The binder covered a surface of the DNA polymerase III chi subunit from Pseudomonadota where a helix runs into a long loop. Aromatic and proline side chains formed a hydrophobic patch there, bordered by exposed backbone and by polar, often acidic, residues. All structures and binding outcomes described here came from computational prediction, and none was measured experimentally.

Target sequence: MAETLFYHLERRSLEDVLPGLVEKSLERGWKVLIKCESADRADALDTLLWTFNDGFLPHAQLGDGTASRQPVLITVEEGNPNAAAILFLTGGAVPPDWCGAMASELTRIVLLFDGRDEEALAGARAAWKAAKAGGHEVTYWKESPSGRWEKQA

Starting sequence of the 92-residue minibinder: SYVDEIQSAIDQITDDPAEMAEKLKQIMDLLEEFIAESAGKNDELVFVLEHMLKFARKRYRGAKAGMKQDPNVVKGVLRRILRFSKQAIANN

Here is the predicted structure of the unmutated complex.
Amino acid sequence: MAETLFYHLERRSLEDVLPGLVEKSLERGWKVLIKCESADRADALDTLLWTFNDGFLPHAQLGDGTASRQPVLITVEEGNPNAAAILFLTGGAVPPDWCGAMASELTRIVLLFDGRDEEALAGARAAWKAAKAGGHEVTYWKESPSGRWEKQA
Amino acid sequence: SYVDEIQSAIDQITDDPAEMAEKLKQIMDLLEEFIAESAGKNDELVFVLEHMLKFARKRYRGAKAGMKQDPNVVKGVLRRILRFSKQAIANN
């Protein structure tokens, strides 16, 4: 079962937080899968990962047959085509079947949501309950006033 | 050198979709040749060049479709990847 982390965003945006989490995952030797709700969001994140700093973070979007070779893959579809160890679920992305094979083959699932958005918060709470019911180890993290991630549950 | 030719083509990118497409096509052709020359000799370089080619292909398809794209973003990303290509050359 994957360790599942819920990141409650308020002070920093997804754009402020996600690139650093991806970099840390790569430093662990993990391949990364990022799931978005739409192609437009996938395009925006693709550009973000090129532009967030002056480094080189190799990544691609799903769609040209090179998925299995990508250390970081952005998708709107189901599946784990680059054999990632970690899955990032971004705003509105549908979680995997928590009882399914994909969820059990991942090492970590991270759900990031805008805690200021009532619909996003409600969706995250529902996903938290479903992941826990599916037998996943679930933790909930919120940014402190000082900018540190603090475990809430 | 391929680096110099790619740099020159990057510098000529404008906000006009037809002109951007022309320069991106030139860059793609140079990258394909550069990758072929480097294959089996410098794996770090080939890895970087393949990502540049993927980015260039995506932006080329947009330009061919007539989409306006910010030339500063396109040029900035290409210049950065080219810088890492230079590092890969120096590392070998």

The binder met this surface with its third and fourth helices. Helix 3 spanned target Trp50, Phe56 and Pro58 and reached the polar border at Asp43, Asp64 and Gln70, while helix 4 followed the target from Trp50 to Phe56. Each mutant carried a single change to the running best, initially the starting design, and was compared with it.

## Mutant 1: Arg80→Val

With Arg80→Val, in helix 4, the design was predicted to bind worse. The arginine had hydrogen-bonded to the backbone of target Trp50 and Asn53 and lain against Asp54 and Gly55. The mutant could not be placed reliably on the target, so its contacts were unknown. A short, nonpolar valine presumably could not replace those hydrogen bonds, and the starting design was retained.

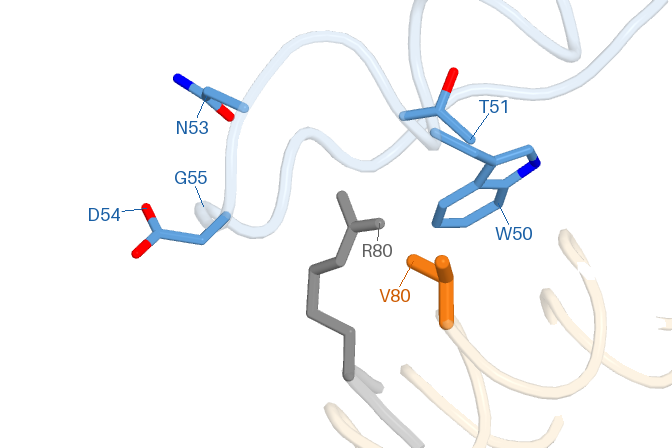
Binder Arg80→Val, with the old side chain in gray, the new one in orange, and target Trp50, Thr51, Asn53, Asp54 and Gly55 in blue. Here and below, any dashes link polar atoms that lie close in one sampled model; the text goes by what most predictions agree on, which may be fewer bonds.

## Mutant 2: Arg80→Lys

With Arg80→Lys, predicted affinity rose sharply. Lysine preserved the arginine's contacts and added a hydrogen bond to the backbone of target Gly55. Its compact ammonium group probably fitted among the carbonyl oxygens of target Trp50, Asn53 and Gly55 better than the broad, flat guanidinium group had. This mutant became the running best.

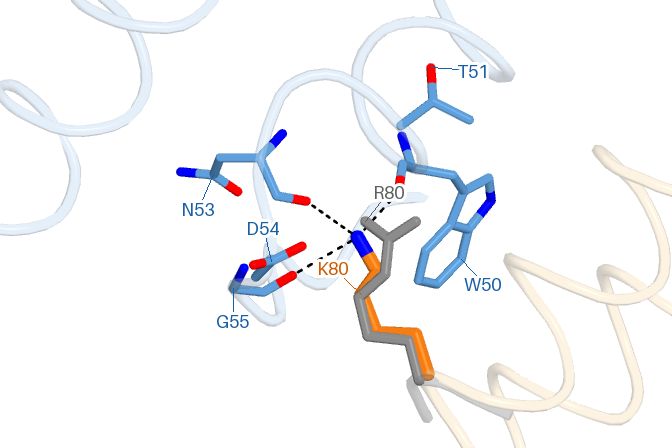
Binder Arg80→Lys beside target Trp50, Thr51, Asn53, Asp54 and Gly55.

## Mutant 3: His51→Thr

The helix 3 mutant His51→Thr was predicted to bind far worse and was set aside. Histidine had rested against target Phe56 and Pro58 while hydrogen-bonding to Gln70. Threonine touched target Trp50, Phe56 and Pro58 but was apparently too short to bond with Gln70. Nearby, binder Ile81 gained contact with target Phe56, whereas binder Phe47 lost it, and the salt bridge from binder Lys54 to target Asp64 disappeared.

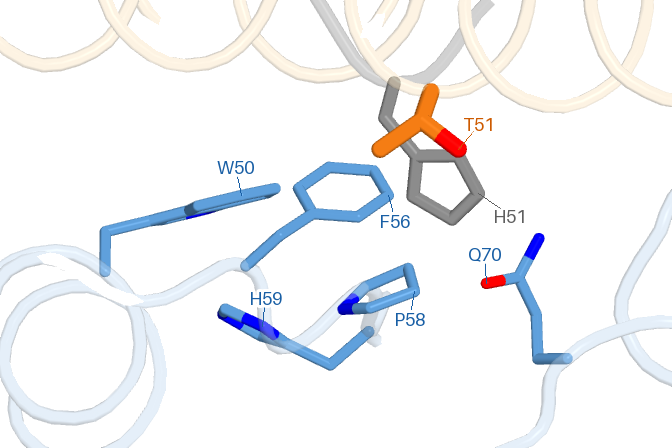
Binder His51→Thr with target Trp50, Phe56, Pro58, His59 and Gln70.

## Mutant 4: Phe84→Leu

Phe84→Leu, in helix 4, lowered predicted affinity, and the running best stood. The phenyl ring had covered target Gly55 and Phe56, but leucine reached only Phe56. Glycine leaves its backbone open to a flat ring, which a branched side chain may imitate poorly. Binder Lys80 also stopped packing against target Gly55, and binder Lys54 lost its polar links to target Asp64 and Thr66.

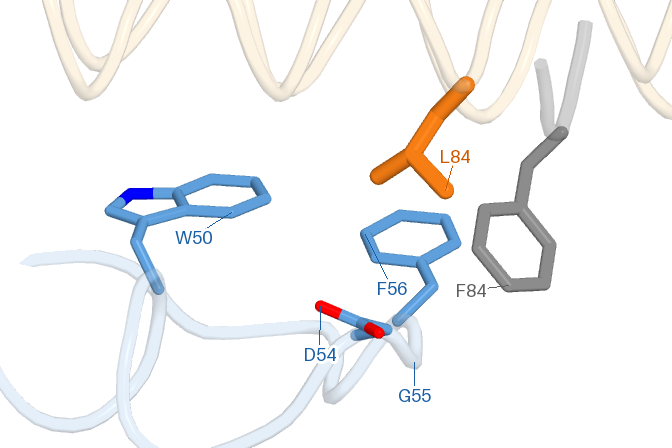
Binder Phe84→Leu near target Trp50, Asp54, Gly55 and Phe56.

## Mutant 5: Lys58→His

After Lys58→His, in helix 3, predicted affinity stayed about level. A salt bridge to target Asp43 gave way to hydrogen bonds with Asp43, Gln61 and Asp64. Binder Lys54 meanwhile exchanged its contacts with target Asp64 and Thr66 for packing against Gly65 and Gln70. Gains and losses along this polar border seemed to cancel, and the change was not carried forward.

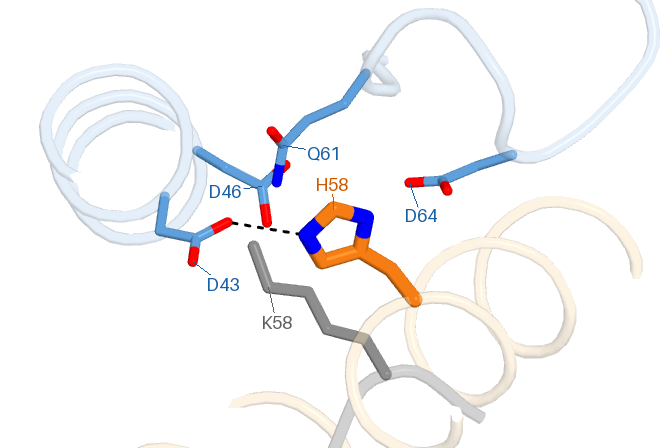
Binder Lys58→His with target Asp43, Asp46, Gln61 and Asp64.

## Mutant 6: Arg83→Ser

The design carrying Arg83→Ser was predicted to bind worse. From helix 4, arginine had extended to the backbone of target Asp54 and formed a hydrogen bond, whereas serine made no lasting contact. Serine can also donate a hydrogen bond, so the likely shortcoming was reach, perhaps together with the loss of positive charge near an acidic residue. Arginine was kept.

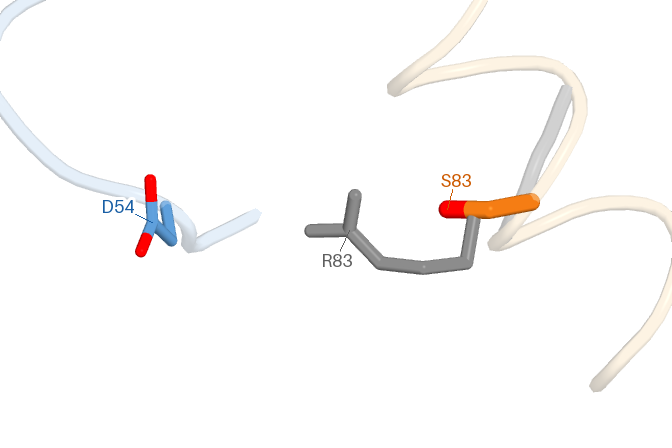
Binder Arg83→Ser and target Asp54.

## Mutant 7: Ile81→Leu

Ile81→Leu, also in helix 4, raised predicted affinity. In the running best, isoleucine had leaned only on target Trp50, while leucine engaged Phe56 as well. The side chains are equal in size, but leucine branches farther from the backbone, which may have let it settle against both rings. Leucine also generally suits a helix better. Leu81 joined Lys80 in the new running best.

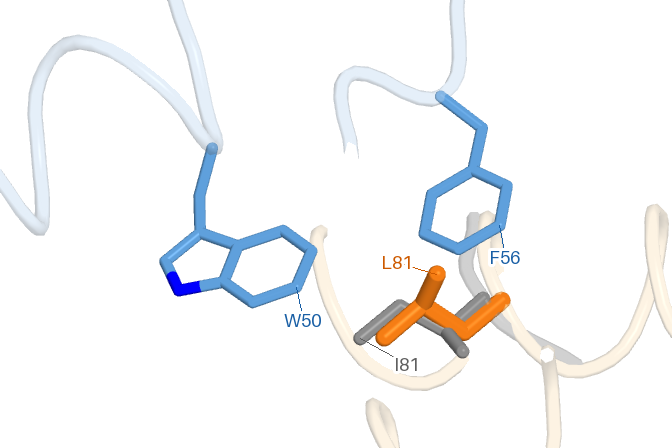
Binder Ile81→Leu beside target Trp50 and Phe56.

## Mutant 8: Phe47→Arg

Phe47→Arg, in helix 3, caused a steep fall in predicted affinity and was discarded. Phenylalanine had sat against target Phe56 and Pro58, but arginine found no stable partner. Those nonpolar rings offer little to a charged group, so this part of the patch was probably left poorly covered. New contacts between binder His51 and target His59, including a backbone hydrogen bond, did not compensate.

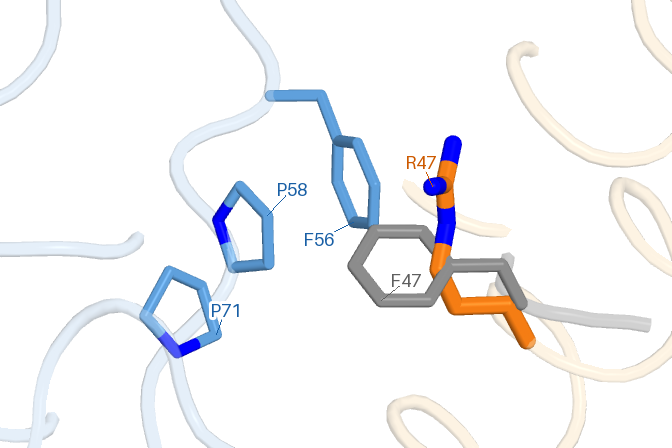
Binder Phe47→Arg with target Phe56, Pro58 and Pro71.

## Mutant 9: Phe47→Ala

The Phe47→Ala mutant was predicted to bind much worse, and phenylalanine stayed. Alanine did not maintain the contacts with target Phe56 and Pro58. Binder His51 again engaged target His59, this time losing its hydrogen bond to Gln70. Because a small neutral residue and a long charged one were both so costly, the missing hydrophobic ring was a likelier explanation than charge alone.

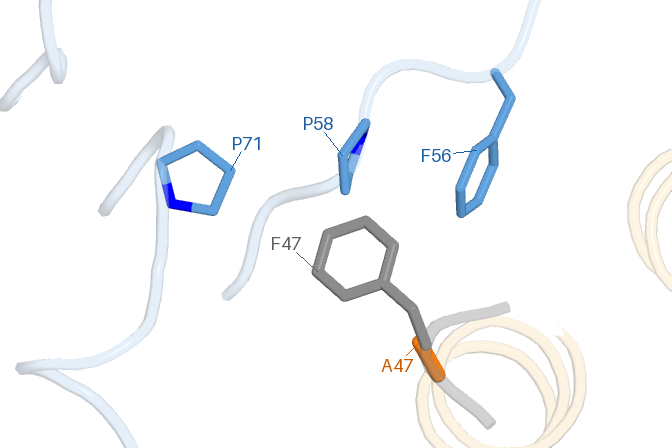
Binder Phe47→Ala with target Phe56, Pro58 and Pro71.

## Mutant 10: Glu50→Tyr

Glu50→Tyr, in helix 3, left predicted affinity essentially unchanged. The glutamate had no persistent target contact in the running best, and tyrosine introduced a hydrogen bond to target Gln70. Binder Lys58 and Arg61 also gained salt bridges to target Asp64. However, binder His51 and Lys54 lost their hydrogen bonds to target Gln70 and Thr66, respectively. The change appeared mainly to redistribute polar partners and was not adopted.

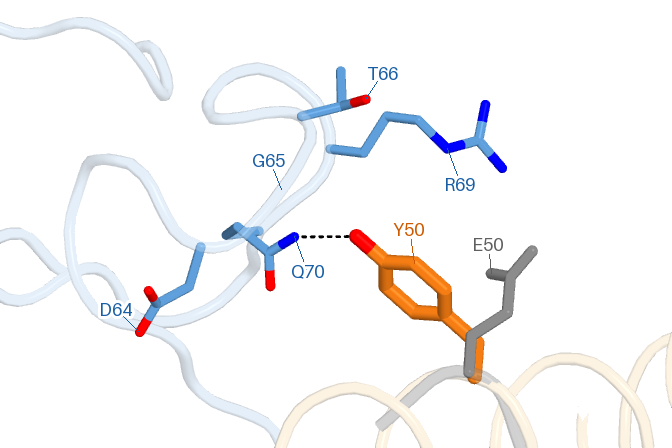
Binder Glu50→Tyr near target Asp64, Gly65, Thr66, Arg69 and Gln70.

## Mutant 11: Val48→Tyr

When Val48→Tyr was made in helix 3, predicted affinity fell substantially. Both side chains contacted target Phe56, and the only contact lost was the packing of binder Lys80 against target Gly55. The bulky tyrosine may have crowded its neighbours, but the contacts alone did not explain so large an effect. Valine remained.

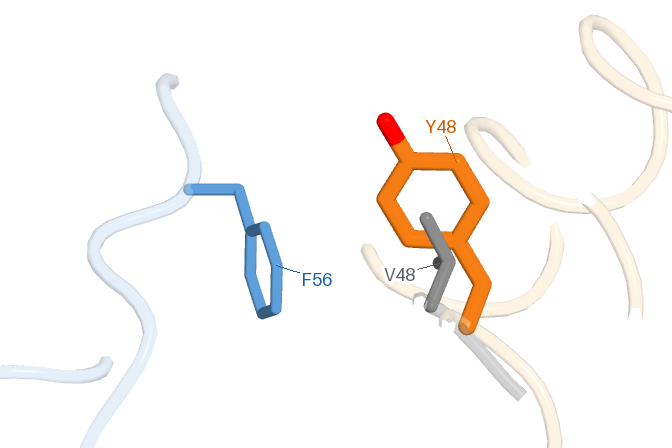
Binder Val48→Tyr beside target Phe56.

## Mutant 12: Val73→Ser

Val73→Ser gave a design that was predicted to bind worse and was not kept. This helix 4 valine only grazed target Thr47 and Thr51, and serine just brushed Thr51. Such faint contacts offered little explanation, although the smaller, polar serine may have given less shelter to the edge of the interface or less support to the binder's fold.

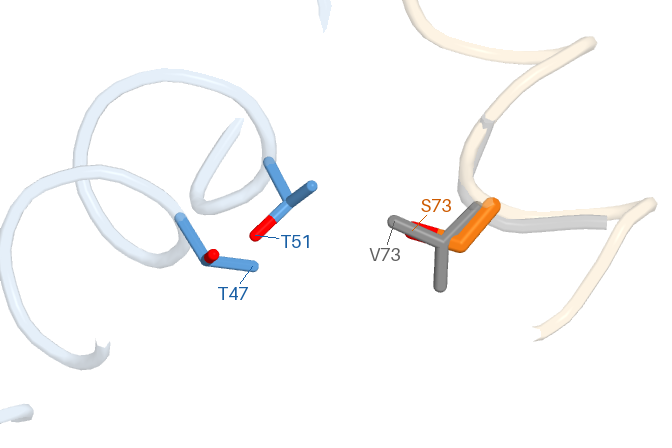
Binder Val73→Ser with target Thr47 and Thr51.

## Mutant 13: Phe84→Leu

Phe84→Leu, now made in a binder containing Leu81, was predicted to bind far worse. As in mutant 4, leucine held on to target Phe56 but lost Gly55. No other contacts were lost this time, which strengthened the inference that covering the glycine with a ring mattered in itself. The contacts did not show why the penalty was larger here. The running best kept Phe84.

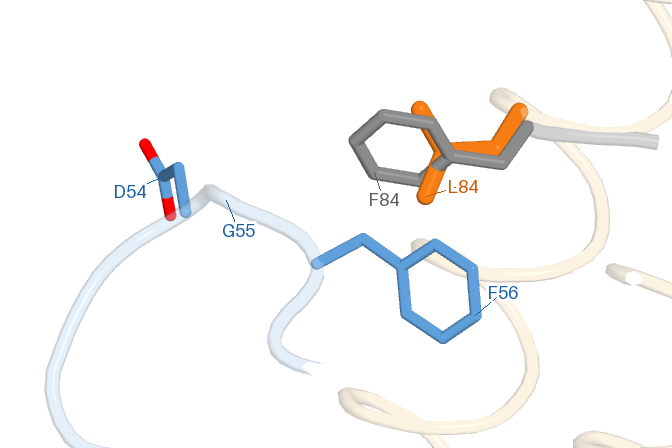
Binder Phe84→Leu beside target Asp54, Gly55 and Phe56.

## Mutant 14: Leu81→Pro

With Leu81→Pro, predicted affinity dropped sharply, so leucine was retained. Proline only skimmed target Trp50 and Phe56, against which leucine had packed. Binder Lys80 lost its hold on target Gly55, and binder Phe47 traded target Phe56 for Pro71. Proline lacks the amide hydrogen needed for helical hydrogen bonding, so it may have distorted helix 4 besides removing hydrophobic bulk.

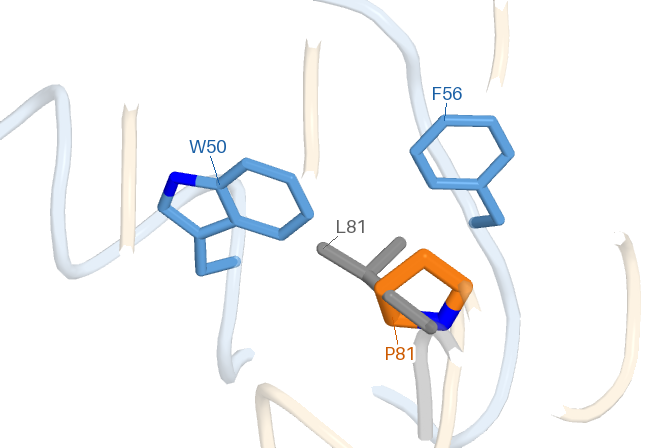
Binder Leu81→Pro with target Trp50 and Phe56.

## Mutant 15: Lys54→Ile

The helix 3 mutant Lys54→Ile was predicted to bind better. It gave up a salt bridge to target Asp64 and a hydrogen bond to Thr66 in return for nonpolar contact with Ala60. Binder Phe47 and His51 also gained packing against target Pro71 and Gln70, respectively. Polar pairs at an interface's edge compete with water, so the closer packing was plausibly worth more. Ile54 was carried into the running best.

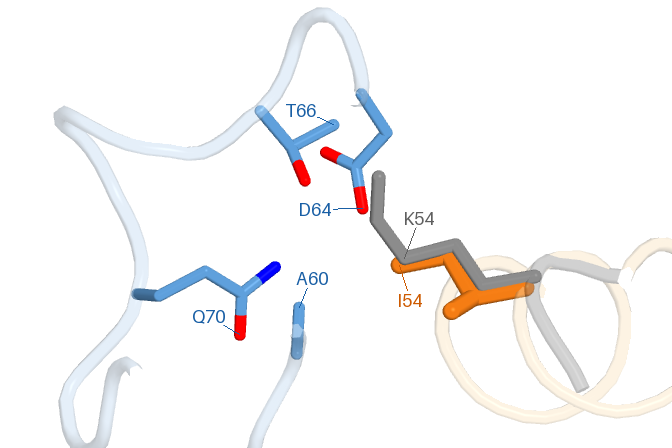
Binder Lys54→Ile with target Ala60, Asp64, Thr66 and Gln70.

## Mutant 16: Phe84→Tyr

With Phe84→Tyr, the design was predicted to bind about as well as the running best. Tyrosine preserved the ring's contacts with target Gly55 and Phe56, consistent with an aromatic preference here, and added a hydrogen bond to the backbone of Phe56. That bond may only have repaid the cost of removing water from the hydroxyl group. The change was not taken forward.

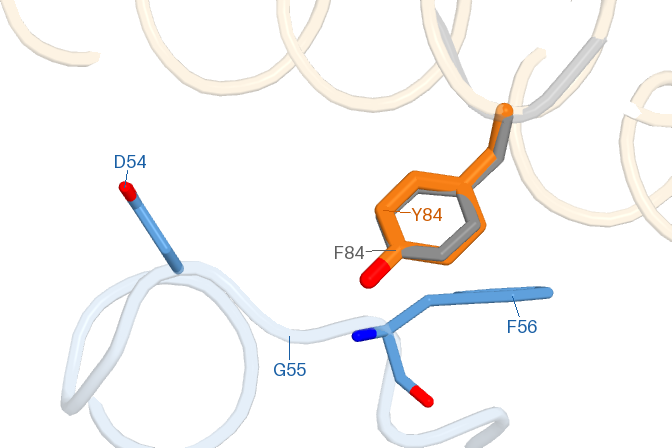
Binder Phe84→Tyr beside target Asp54, Gly55 and Phe56.

## Mutant 17: His51→Val

His51→Val greatly reduced predicted affinity and was rejected. Histidine had touched target Trp50, Phe56, Pro58, His59 and Gln70, hydrogen-bonding to the last, whereas valine retained only Trp50 and Phe56. Binder Phe47 and Lys80 lost some packing too, and gains that included a salt bridge from binder Arg57 to target Asp64 did not offset this. Like threonine, the short, branched valine seemed unable to span the hydrophobic patch and its polar border.

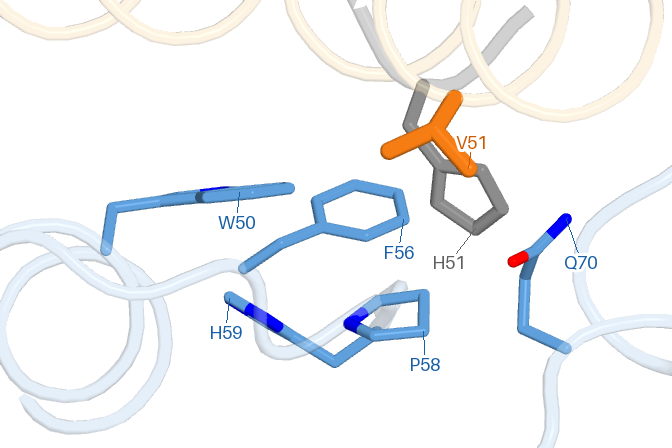
Binder His51→Val with target Trp50, Phe56, Pro58, His59 and Gln70.

## The best design and what the target favored

The best design combined Arg80→Lys, Ile81→Leu and Lys54→Ile. It was predicted to bind far better than the starting design, and its interface was modelled with confidence.

Final sequence: SYVDEIQSAIDQITDDPAEMAEKLKQIMDLLEEFIAESAGKNDELVFVLEHMLIFARKRYRGAKAGMKQDPNVVKGVLRKLLRFSKQAIANN

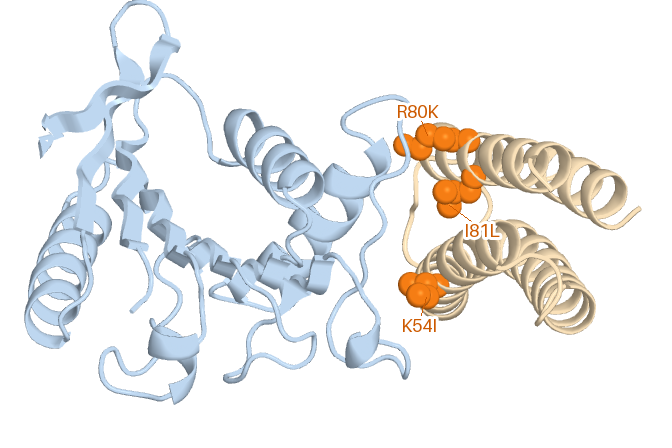
The final complex, with the target in pale blue, the binder in pale orange, and the changed binder side chains Ile54, Lys80 and Leu81 as orange spheres.

The predictions favored close, well-shaped coverage of target Trp50, Gly55, Phe56 and Pro58. On the binder, this meant phenylalanine at position 47, phenylalanine or tyrosine at 84, leucine at 81, and histidine at 51, where the ring both packed and hydrogen-bonded to target Gln70. Binder Ile54 extended the nonpolar contact to target Ala60. Binder Phe55 and Val77 also lay against target Trp50, but were never varied.

Along the target backbone from Trp50 to Gly55, the predictions favored long, positively charged hydrogen-bond donors, with lysine at binder position 80 and arginine at 83. The polar border was more permissive, as new hydrogen bonds from binder positions 50 and 58 made little difference to predicted affinity.

The binder changes to avoid, according to the predictions, were removing the rings at 47, 51 or 84, placing short side chains at 80 or 83, enlarging Val48 to tyrosine, replacing Val73 with serine, and putting proline into helix 4 at 81.